# Antibody Fv variants against a bacterial plasmid stabilization protein

Target, a bacterial plasmid stabilization protein: MNYAARWQLVVDRDVHKTLQRFPKKDADRILSAIAEMATNPYSGDVSKMRGEREVWRRRVGPYRIFYEVLLPQRTVHIFRLVRRTSTTY

Starting antibody Fv: VH: QVQLVQSGAEVKKPGASVKVSCKAFGYDFYTLIIHWVRQAPGQGLEWVGWINLLFNQTNYAQKFQGRVTMTRDTSISTAYMELSRLRSDDTAVYYCARMESRRLTLDIWGQGTMVTVSS VL: DIQMTQSPSSVSASVGDRVTIACRASESISKWFNWYQQRPGKAPQLLIYAISKLESGVPSRFSGSGSGTDFTLTINSLQPEDFATYYCQQSYRTPYTFGGGTKLEIK

Predicted structure:
Amino acid sequence: MNYAARWQLVVDRDVHKTLQRFPKKDADRILSAIAEMATNPYSGDVSKMRGEREVWRRRVGPYRIFYEVLLPQRTVHIFRLVRRTSTTY
Amino acid sequence: QVQLVQSGAEVKKPGASVKVSCKAFGYDFYTLIIHWVRQAPGQGLEWVGWINLLFNQTNYAQKFQGRVTMTRDTSISTAYMELSRLRSDDTAVYYCARMESRRLTLDIWGQGTMVTVSS
Amino acid sequence: DIQMTQSPSSVSASVGDRVTIACRASESISKWFNWYQQRPGKAPQLLIYAISKLESGVPSRFSGSGSGTDFTLTINSLQPEDFATYYCQQSYRTPYTFGGGTKLEIK
Repeated sequence: MNYAARWQLVVDRDVHKTLQRFPKKDADRILSAIAEMATNPYSGDVSKMRGEREVWRRRVGPYRIFYEVLLPQRTVHIFRLVRRTSTTY
Repeated sequence: QVQLVQSGAEVKKPGASVKVSCKAFGYDFYTLIIHWVRQAPGQGLEWVGWINLLFNQTNYAQKFQGRVTMTRDTSISTAYMELSRLRSDDTAVYYCARMESRRLTLDIWGQGTMVTVSS
Repeated sequence: DIQMTQSPSSVSASVGDRVTIACRASESISKWFNWYQQRPGKAPQLLIYAISKLESGVPSRFSGSGSGTDFTLTINSLQPEDFATYYCQQSYRTPYTFGGGTKLEIK
């Protein structure tokens, strides 16, 4: 039983579709990073987004994972995934 | 268009186990979060738990801890709920439902599976 | 656990009537409040989410209101197909508890 430490992971449909377009090696690396959030949503190379409630960004190589931490629900909602380029930063 | 189809009715004796299936059609099975909700005859809805099919992550209501196990078989797009050490007050219709990720609502429901526990 | 207390447990009304159903949460649940409709012999269906937002295909005679702990479902100009049991639910914190239900009977 996991009373307080485990977080529910909710991945938006659009994020999962985006993952399927990436090379399998990269997609697996991103999924592993998301899976770590079930234990600690604040671990890894993360930044809190300014001016928003509990919205965070995690860097995985050239990729950025955007997620919201819903504390009462004990839920991490992954709602955006992008590949960074020098022109899109 | 997501559709959830459940296994047929079951009759069990006290002390046995039951495993109800919920097959998903018309959607990316991995992105589903499946909730299980039961309804005793003539009574209200009771939340049992959920399973995140992408990460095989589960969460159970305290009342069912130790007796319920939620699993999935990705090869046939099917989620399962198994309830052990059955007793007569487990008699209910068991529903599976998909949770919509942005609203956290149960917007698509299976047809329900009647489980009857009698001696 | 968050308790959801629904009232009344049943109501009888005529076609064309206005019906109001109340639901109270045992603690503040913000916007994480939903209504479901269950017709006899059928699975529940989502009716209203986030207190007041109608699910696609739900007639405008249905409305939801409230905040914090006190919530109301209103049906204006009751129709024969509205004969059903209505459940409130919180999705604020697991277990995602339901109210006890309100059975609406058409005279």

The site combined strand, helix and loop surfaces of the target. In the starting design, CDR-H2 lay along the strand from Q8 to V11 and reached the helical residues L31, I34 and A35. CDR-H1 met V10 and the helix carrying R13 and H16, CDR-H3 faced the loop residue D12, and the light chain rested against P72 and Q73.

Antibody residues are marked HC for the heavy chain or LC for the light chain, and unmarked residues belong to the target. Numbering is sequential along each chain. All structures and binding effects described here were computed, and none was measured. Each variant was made from the best design at that point, called the incumbent, and compared with it.

## CDR-H2 and the hydrophobic patch

HC F55L was predicted to bind worse than the starting design. The phenylalanine had lain against L9, V11, L31, I34 and A35, a nonpolar patch formed where strand and helix come together. Leucine is also hydrophobic, but it is smaller and lacks a flat ring, so it may have covered this surface less well. The variant could not be placed reliably on the target, which left that explanation untested by any new contacts.

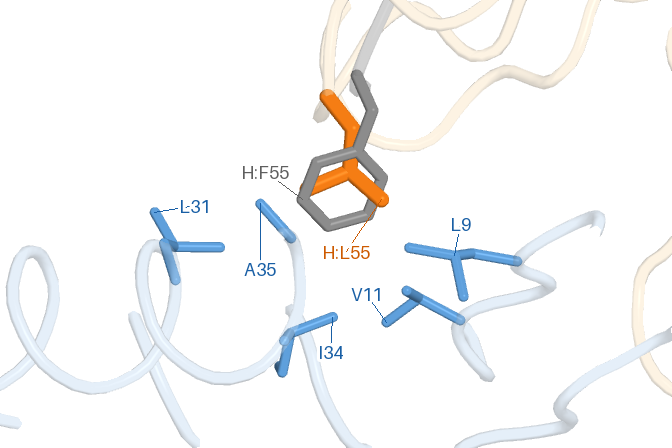
HC F55L is shown with the old side chain in gray, the new one in orange, and target residues L9, V11, L31, I34 and A35 in blue. Dashes in these pictures mark polar contacts in a single prediction; the text follows the consensus of the predictions, so the two can differ.

With HC F55M, predicted affinity was also lower. Methionine is long and flexible and can adapt to many nonpolar pockets, but it does not offer the broad, rigid face of phenylalanine. Again there was no trustworthy model of the complex, so a preference for the ring could only be inferred. The starting design remained the incumbent.

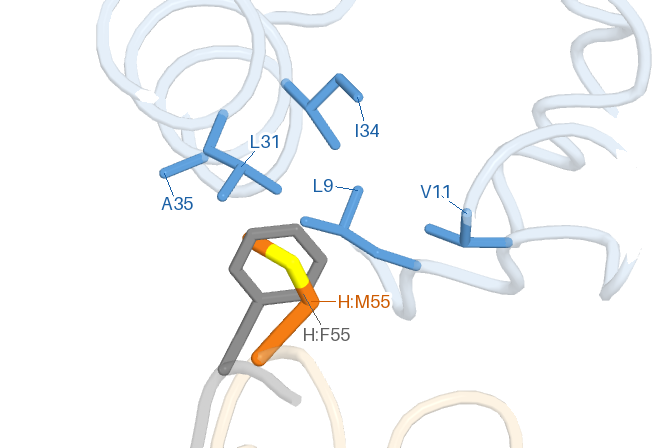
HC F55M is shown among target residues L9, V11, L31, I34 and A35.

## The surfaces around Q73 and H16

HC L104F, in CDR-H3, made the modelled interaction stronger. The leucine had only grazed Q73, whereas the phenylalanine settled against L70, Q73 and T75. The larger side chain probably bridged a gap to the target, burying the nonpolar surface of L70 and the carbon atoms of its polar neighbors. This variant became the incumbent, and the edit was carried forward.

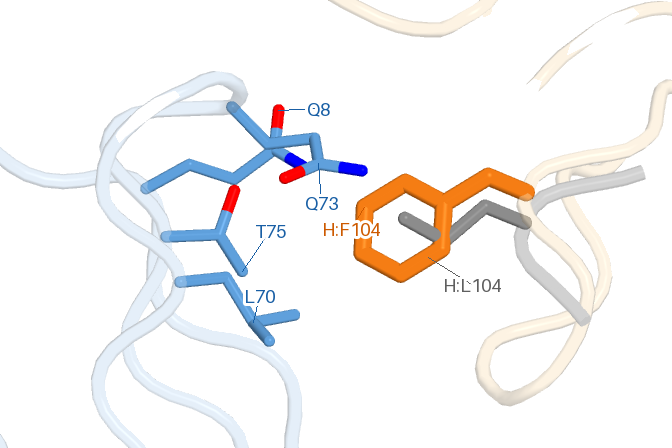
HC L104F is shown with target residues Q8, L70, Q73 and T75.

LC W32H, in CDR-L1, left predicted affinity about the same. Tryptophan had leaned on Q73, and histidine kept that contact while adding a hydrogen bond to the same residue. A glutamine amide can bond equally well to water, so the new bond may have been worth little, or it may have offset the smaller ring. The edit was not kept.

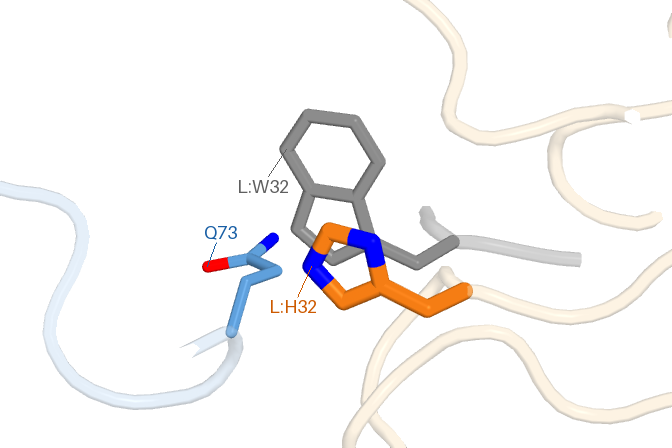
LC W32H is shown beside target residue Q73.

LC Y92F, in CDR-L3, was computed to be neutral. Both rings lay against P72, as expected for an edit that removed only the hydroxyl group. A hydrogen bond between the main chains of LC Y92 and Q73 was absent from the variant, suggesting that neither this bond nor the hydroxyl contributed much. The incumbent retained tyrosine.

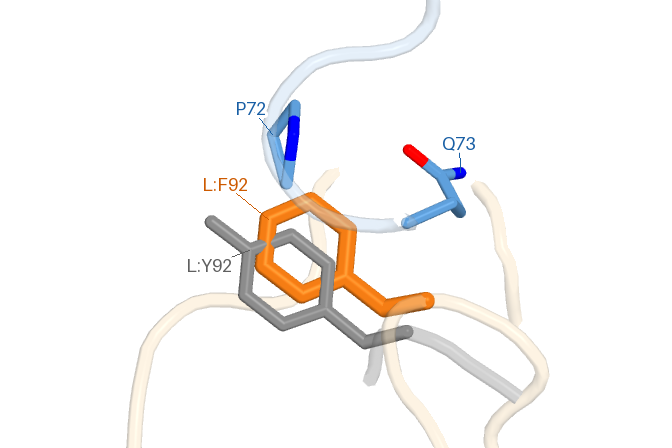
LC Y92F is shown next to target residues P72 and Q73.

The CDR-H1 variant HC T31P was predicted to bind about as well as the incumbent. Threonine had been in contact with H16, and proline reached both H16 and V11. The loop apparently accommodated proline's restricted backbone, but the added nonpolar contact brought no evident benefit, and the edit was set aside.

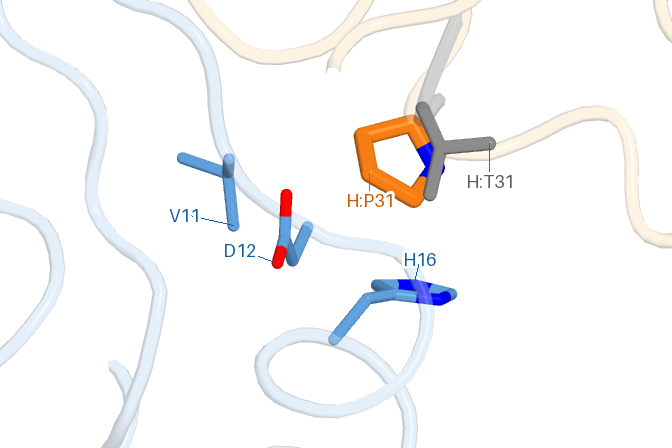
HC T31P is shown with target residues V11, D12 and H16.

With LC W32N, the modelled interaction was essentially unchanged. Asparagine replaced the tryptophan's packing against Q73 with a hydrogen bond, and HC F104 also lost its contact with Q73. Together with the histidine variant, this suggested that the position did not need a large aromatic side chain and that packing around Q73 mattered little. The incumbent stayed as it was.

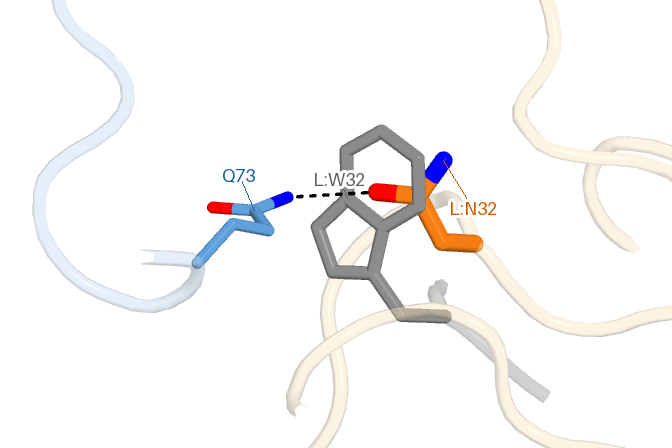
LC W32N is shown beside target residue Q73.

HC Y30F made no appreciable difference to predicted affinity. Phenylalanine sat against H16 just as tyrosine had. The contact therefore seemed to depend on the ring that the two residues share, with the hydroxyl dispensable in this background. The edit was not carried forward.

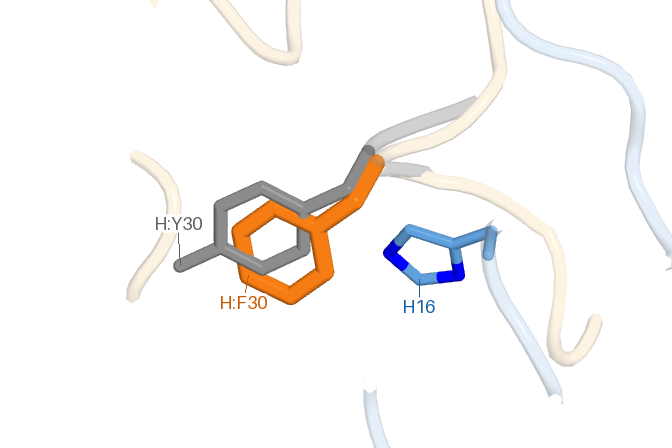
HC Y30F is shown next to target residue H16.

LC S91N, in CDR-L3, was computed to be favorable. Serine had made only marginal contact with Q73, and asparagine had no persistent contact with the target, so the residue's own contacts did not explain the result. The differences lay in CDR-H3, where the backbone of HC S101 gained a hydrogen bond to H77, and HC F104 gave up Q73 while gaining V10 and H77. Because CDR-L3 normally adjoins CDR-H3, the asparagine may have acted indirectly, seating that loop against the target's strands. The new incumbent carried HC L104F and LC S91N.

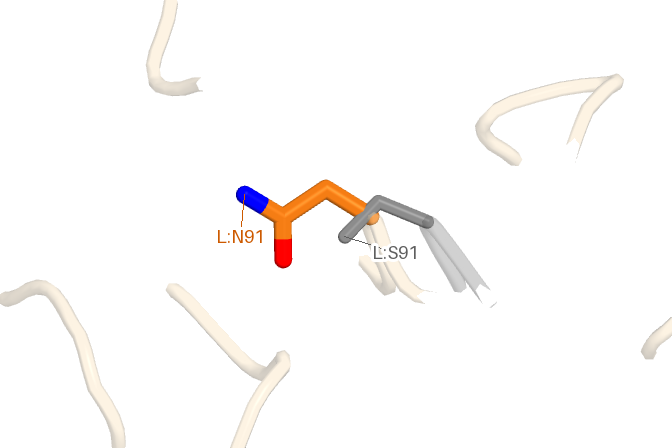
LC S91N is shown with no target residue near enough to be drawn.

## Along the strand from Q8 to V11

HC M99I, in CDR-H3, weakened the modelled interaction. Methionine had rested on V10, while isoleucine lost that contact and merely brushed Q8. The hydrogen bonds from HC W50 to Q8 and from the HC S101 backbone to H77 disappeared, as did the packing of HC Q57 against Q8. In exchange, HC I33 met Q8, LC W32 met Q73, and LC Y92 formed a main-chain hydrogen bond with Q73, but these gains evidently did not compensate. Isoleucine is shorter and branches close to the backbone, so it probably could not reach V10 and disturbed the surrounding fit. Methionine was retained.

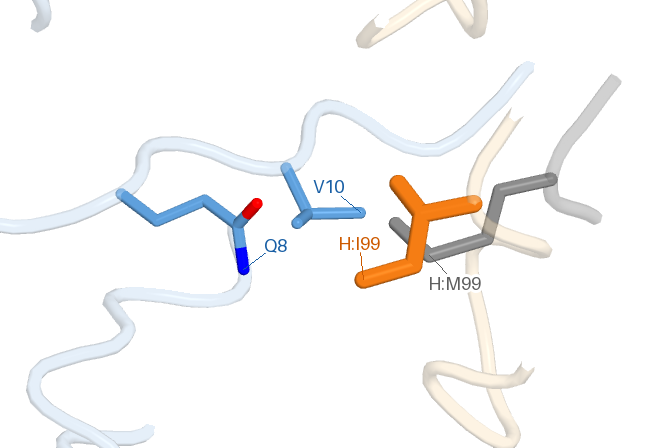
HC M99I is shown with target residues Q8 and V10.

HC F55V was predicted to bind worse than the incumbent. Where phenylalanine had spanned L9, V11, L31, I34 and A35, valine made only glancing contact with L9, L31 and I34. The short side chain seemingly left much of the patch uncovered. Taken with leucine and methionine, this implied that hydrophobic character alone was insufficient and that the size and shape of the ring mattered. HC F55 stayed in place.

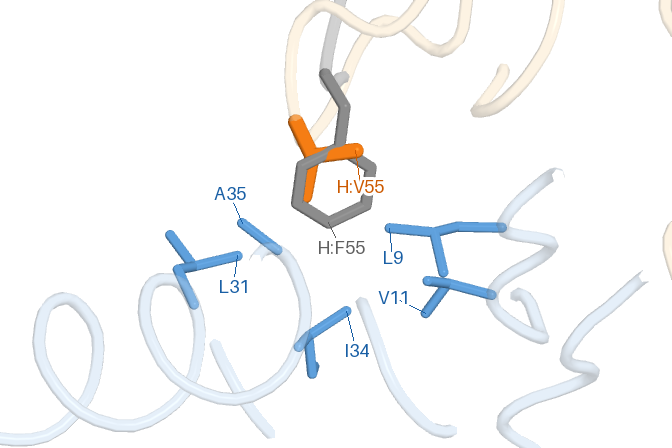
HC F55V is shown among target residues L9, V11, L31, I34 and A35.

With HC I33D, in CDR-H1, predicted affinity was higher. Isoleucine had lain against V10, whereas aspartate only skimmed L9 and V10 and formed no salt bridge with the target. Those local contacts offered no explanation, but the neighboring residues changed too. The backbone of HC T31 gained a hydrogen bond to H16, HC L32 came against R13, and HC L54 reached H16. Meanwhile, HC W50 lost its hydrogen bond to Q8 and HC F55 lost contact with V11. One plausible reading was that replacing the bulky isoleucine let the loops settle closer to the helix carrying R13 and H16. The edit was carried forward, giving an incumbent with HC I33D/L104F and LC S91N.

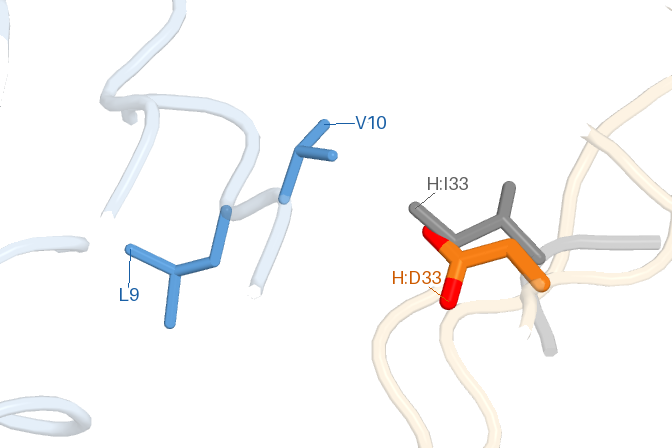
HC I33D is shown beside target residues L9 and V10.

HC N52G, in CDR-H2, was computed to be neither favorable nor unfavorable. Asparagine had formed a hydrogen bond to the backbone of L9, while glycine, with no side chain, scarcely reached Q8. HC L54 and HC F55 both lost contact with L31, and HC Q57 lost a hydrogen bond to Q8. The contacts did not explain why these losses were tolerated, although glycine's flexibility may have let the loop relax. The incumbent kept asparagine.

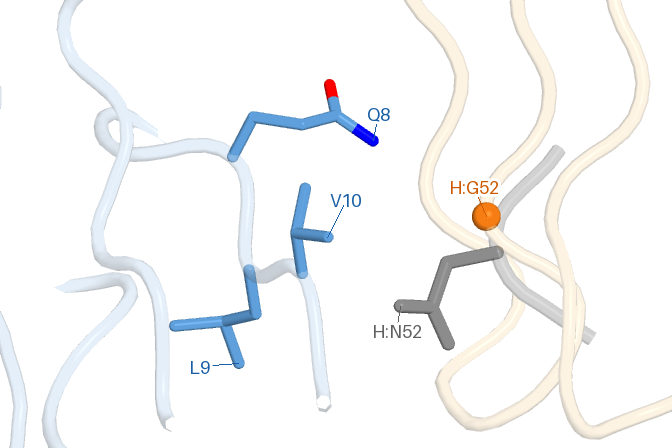
HC N52G is shown with target residues Q8, L9 and V10.

## CDR-H3 and CDR-H1 across the site

HC R102Y was computed to be unfavorable. Arginine had lain alongside D12 and formed a salt bridge with it, whereas tyrosine made only slight contact with D12 and H77. A neutral aromatic side chain cannot supply the positive charge that complements an aspartate, so loss of the ion pair was the likely cause. The edit was not adopted.

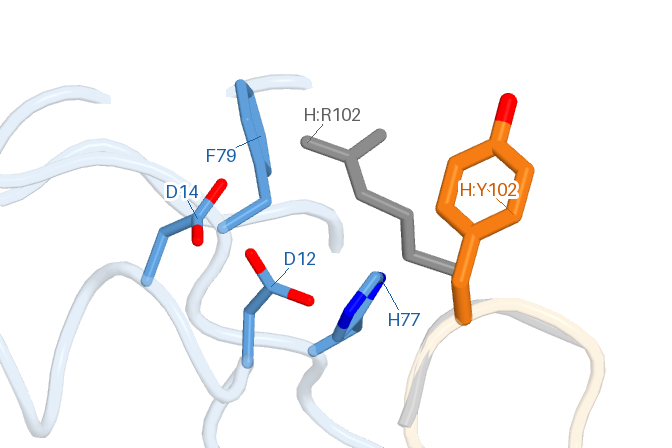
HC R102Y is shown with target residues D12, D14, H77 and F79.

HC F104L, which restored the starting residue, lowered predicted affinity. In the incumbent, phenylalanine covered V10, L70, T75 and H77, and leucine held on to V10 alone. This agreed with the opposite edit in the earlier background and supported the inference that a broad ring was needed to reach across these strand residues. Phenylalanine was kept.

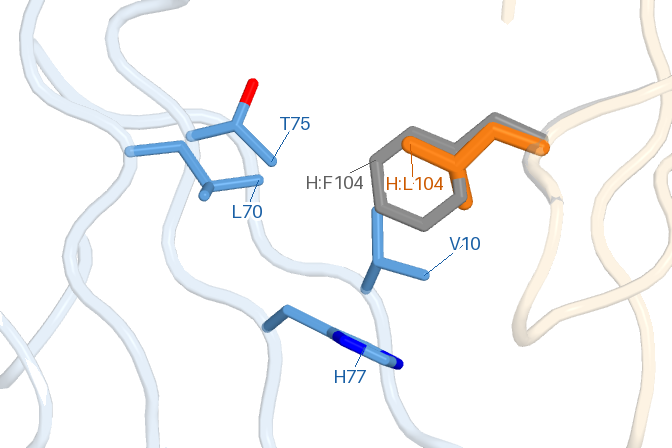
HC F104L is shown among target residues V10, L70, T75 and H77.

HC L32W left the modelled interaction about as strong as before. Both leucine and tryptophan lay against R13, but the surroundings of that arginine changed. HC E100 gained a salt bridge to it, and the like-charged HC R98 was no longer close by, while HC S101 lost a hydrogen bond to the R13 backbone. The more complementary charges may have been balanced by the lost bond or by the cost of fitting a larger ring. The incumbent was unchanged.

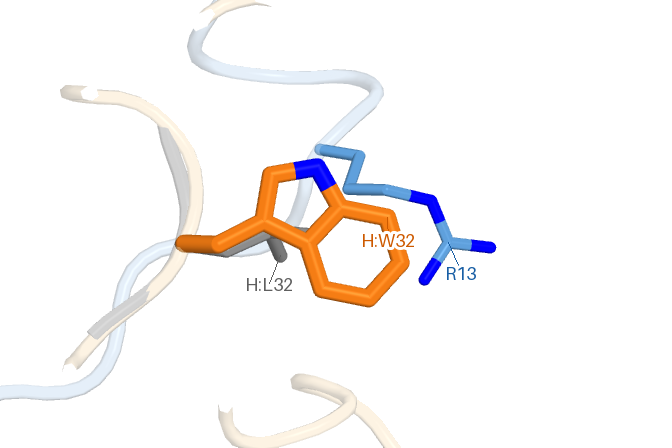
HC L32W is shown next to target residue R13.

HC D28I was predicted to bind much like the incumbent. Although the aspartate had formed a hydrogen bond to H16 in the starting design, by this stage it only grazed Q20, and isoleucine did the same. The position was probably too peripheral for the exchange of a charged side chain for a nonpolar one to matter. The edit was not kept.

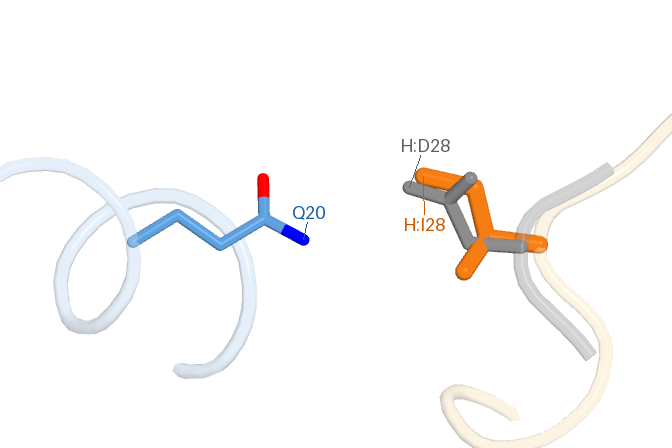
HC D28I is shown beside target residue Q20.

## The whole interface

The best design overall carried HC I33D/L104F and LC S91N. It was predicted to bind far better than the starting design, and its interface was modelled with confidence.

Final Fv: VH: QVQLVQSGAEVKKPGASVKVSCKAFGYDFYTLDIHWVRQAPGQGLEWVGWINLLFNQTNYAQKFQGRVTMTRDTSISTAYMELSRLRSDDTAVYYCARMESRRFTLDIWGQGTMVTVSS VL: DIQMTQSPSSVSASVGDRVTIACRASESISKWFNWYQQRPGKAPQLLIYAISKLESGVPSRFSGSGSGTDFTLTINSLQPEDFATYYCQQNYRTPYTFGGGTKLEIK

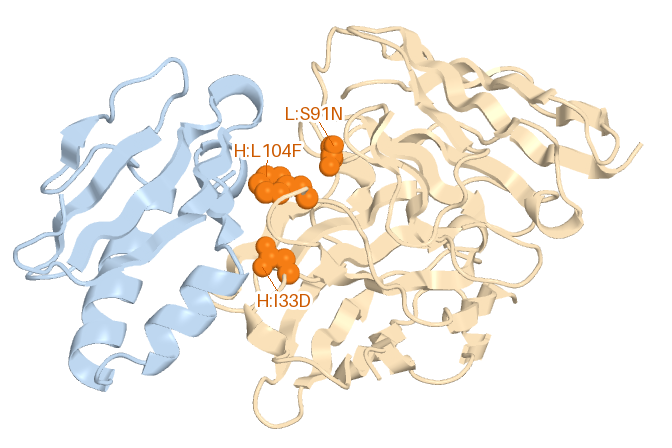
The whole final complex is shown with the target in pale blue, the binder in pale orange, and the side chains that differ from the start as orange spheres.

In this design, CDR-H2 followed the target strand, with HC Q57 hydrogen bonded to the backbone of W7 and L9, and HC N59 to Q8. HC W50 lay over Q8 and V10, while HC L54 met V11, H16 and L31. In CDR-H3, HC S101 formed hydrogen bonds with D12, the backbone of R13 and, through its own backbone, H77. None of these antibody positions was edited, so their side-chain preferences remained untested.

## What the target wanted from a binder

The predictions favored phenylalanine at HC 55, over the patch of L9, L31, I34 and A35, and at HC 104, across V10, L70, T75 and H77. They also favored a long, unbranched methionine at HC 99 to reach V10 and a positively charged arginine at HC 102 to pair with D12. Aspartate at HC 33 and asparagine at LC 91 were preferred despite little or no direct contact, probably because they helped neighboring residues meet the target.

The substitutions tried at HC 28, 30, 31, 32 and 52 and at LC 32 and 92 had little effect on predicted affinity, even when they added a hydrogen bond or a salt bridge. The changes to avoid, according to the predictions, were smaller or nonaromatic side chains in place of either phenylalanine, a shorter branched residue at HC 99, and loss of the positive charge facing D12.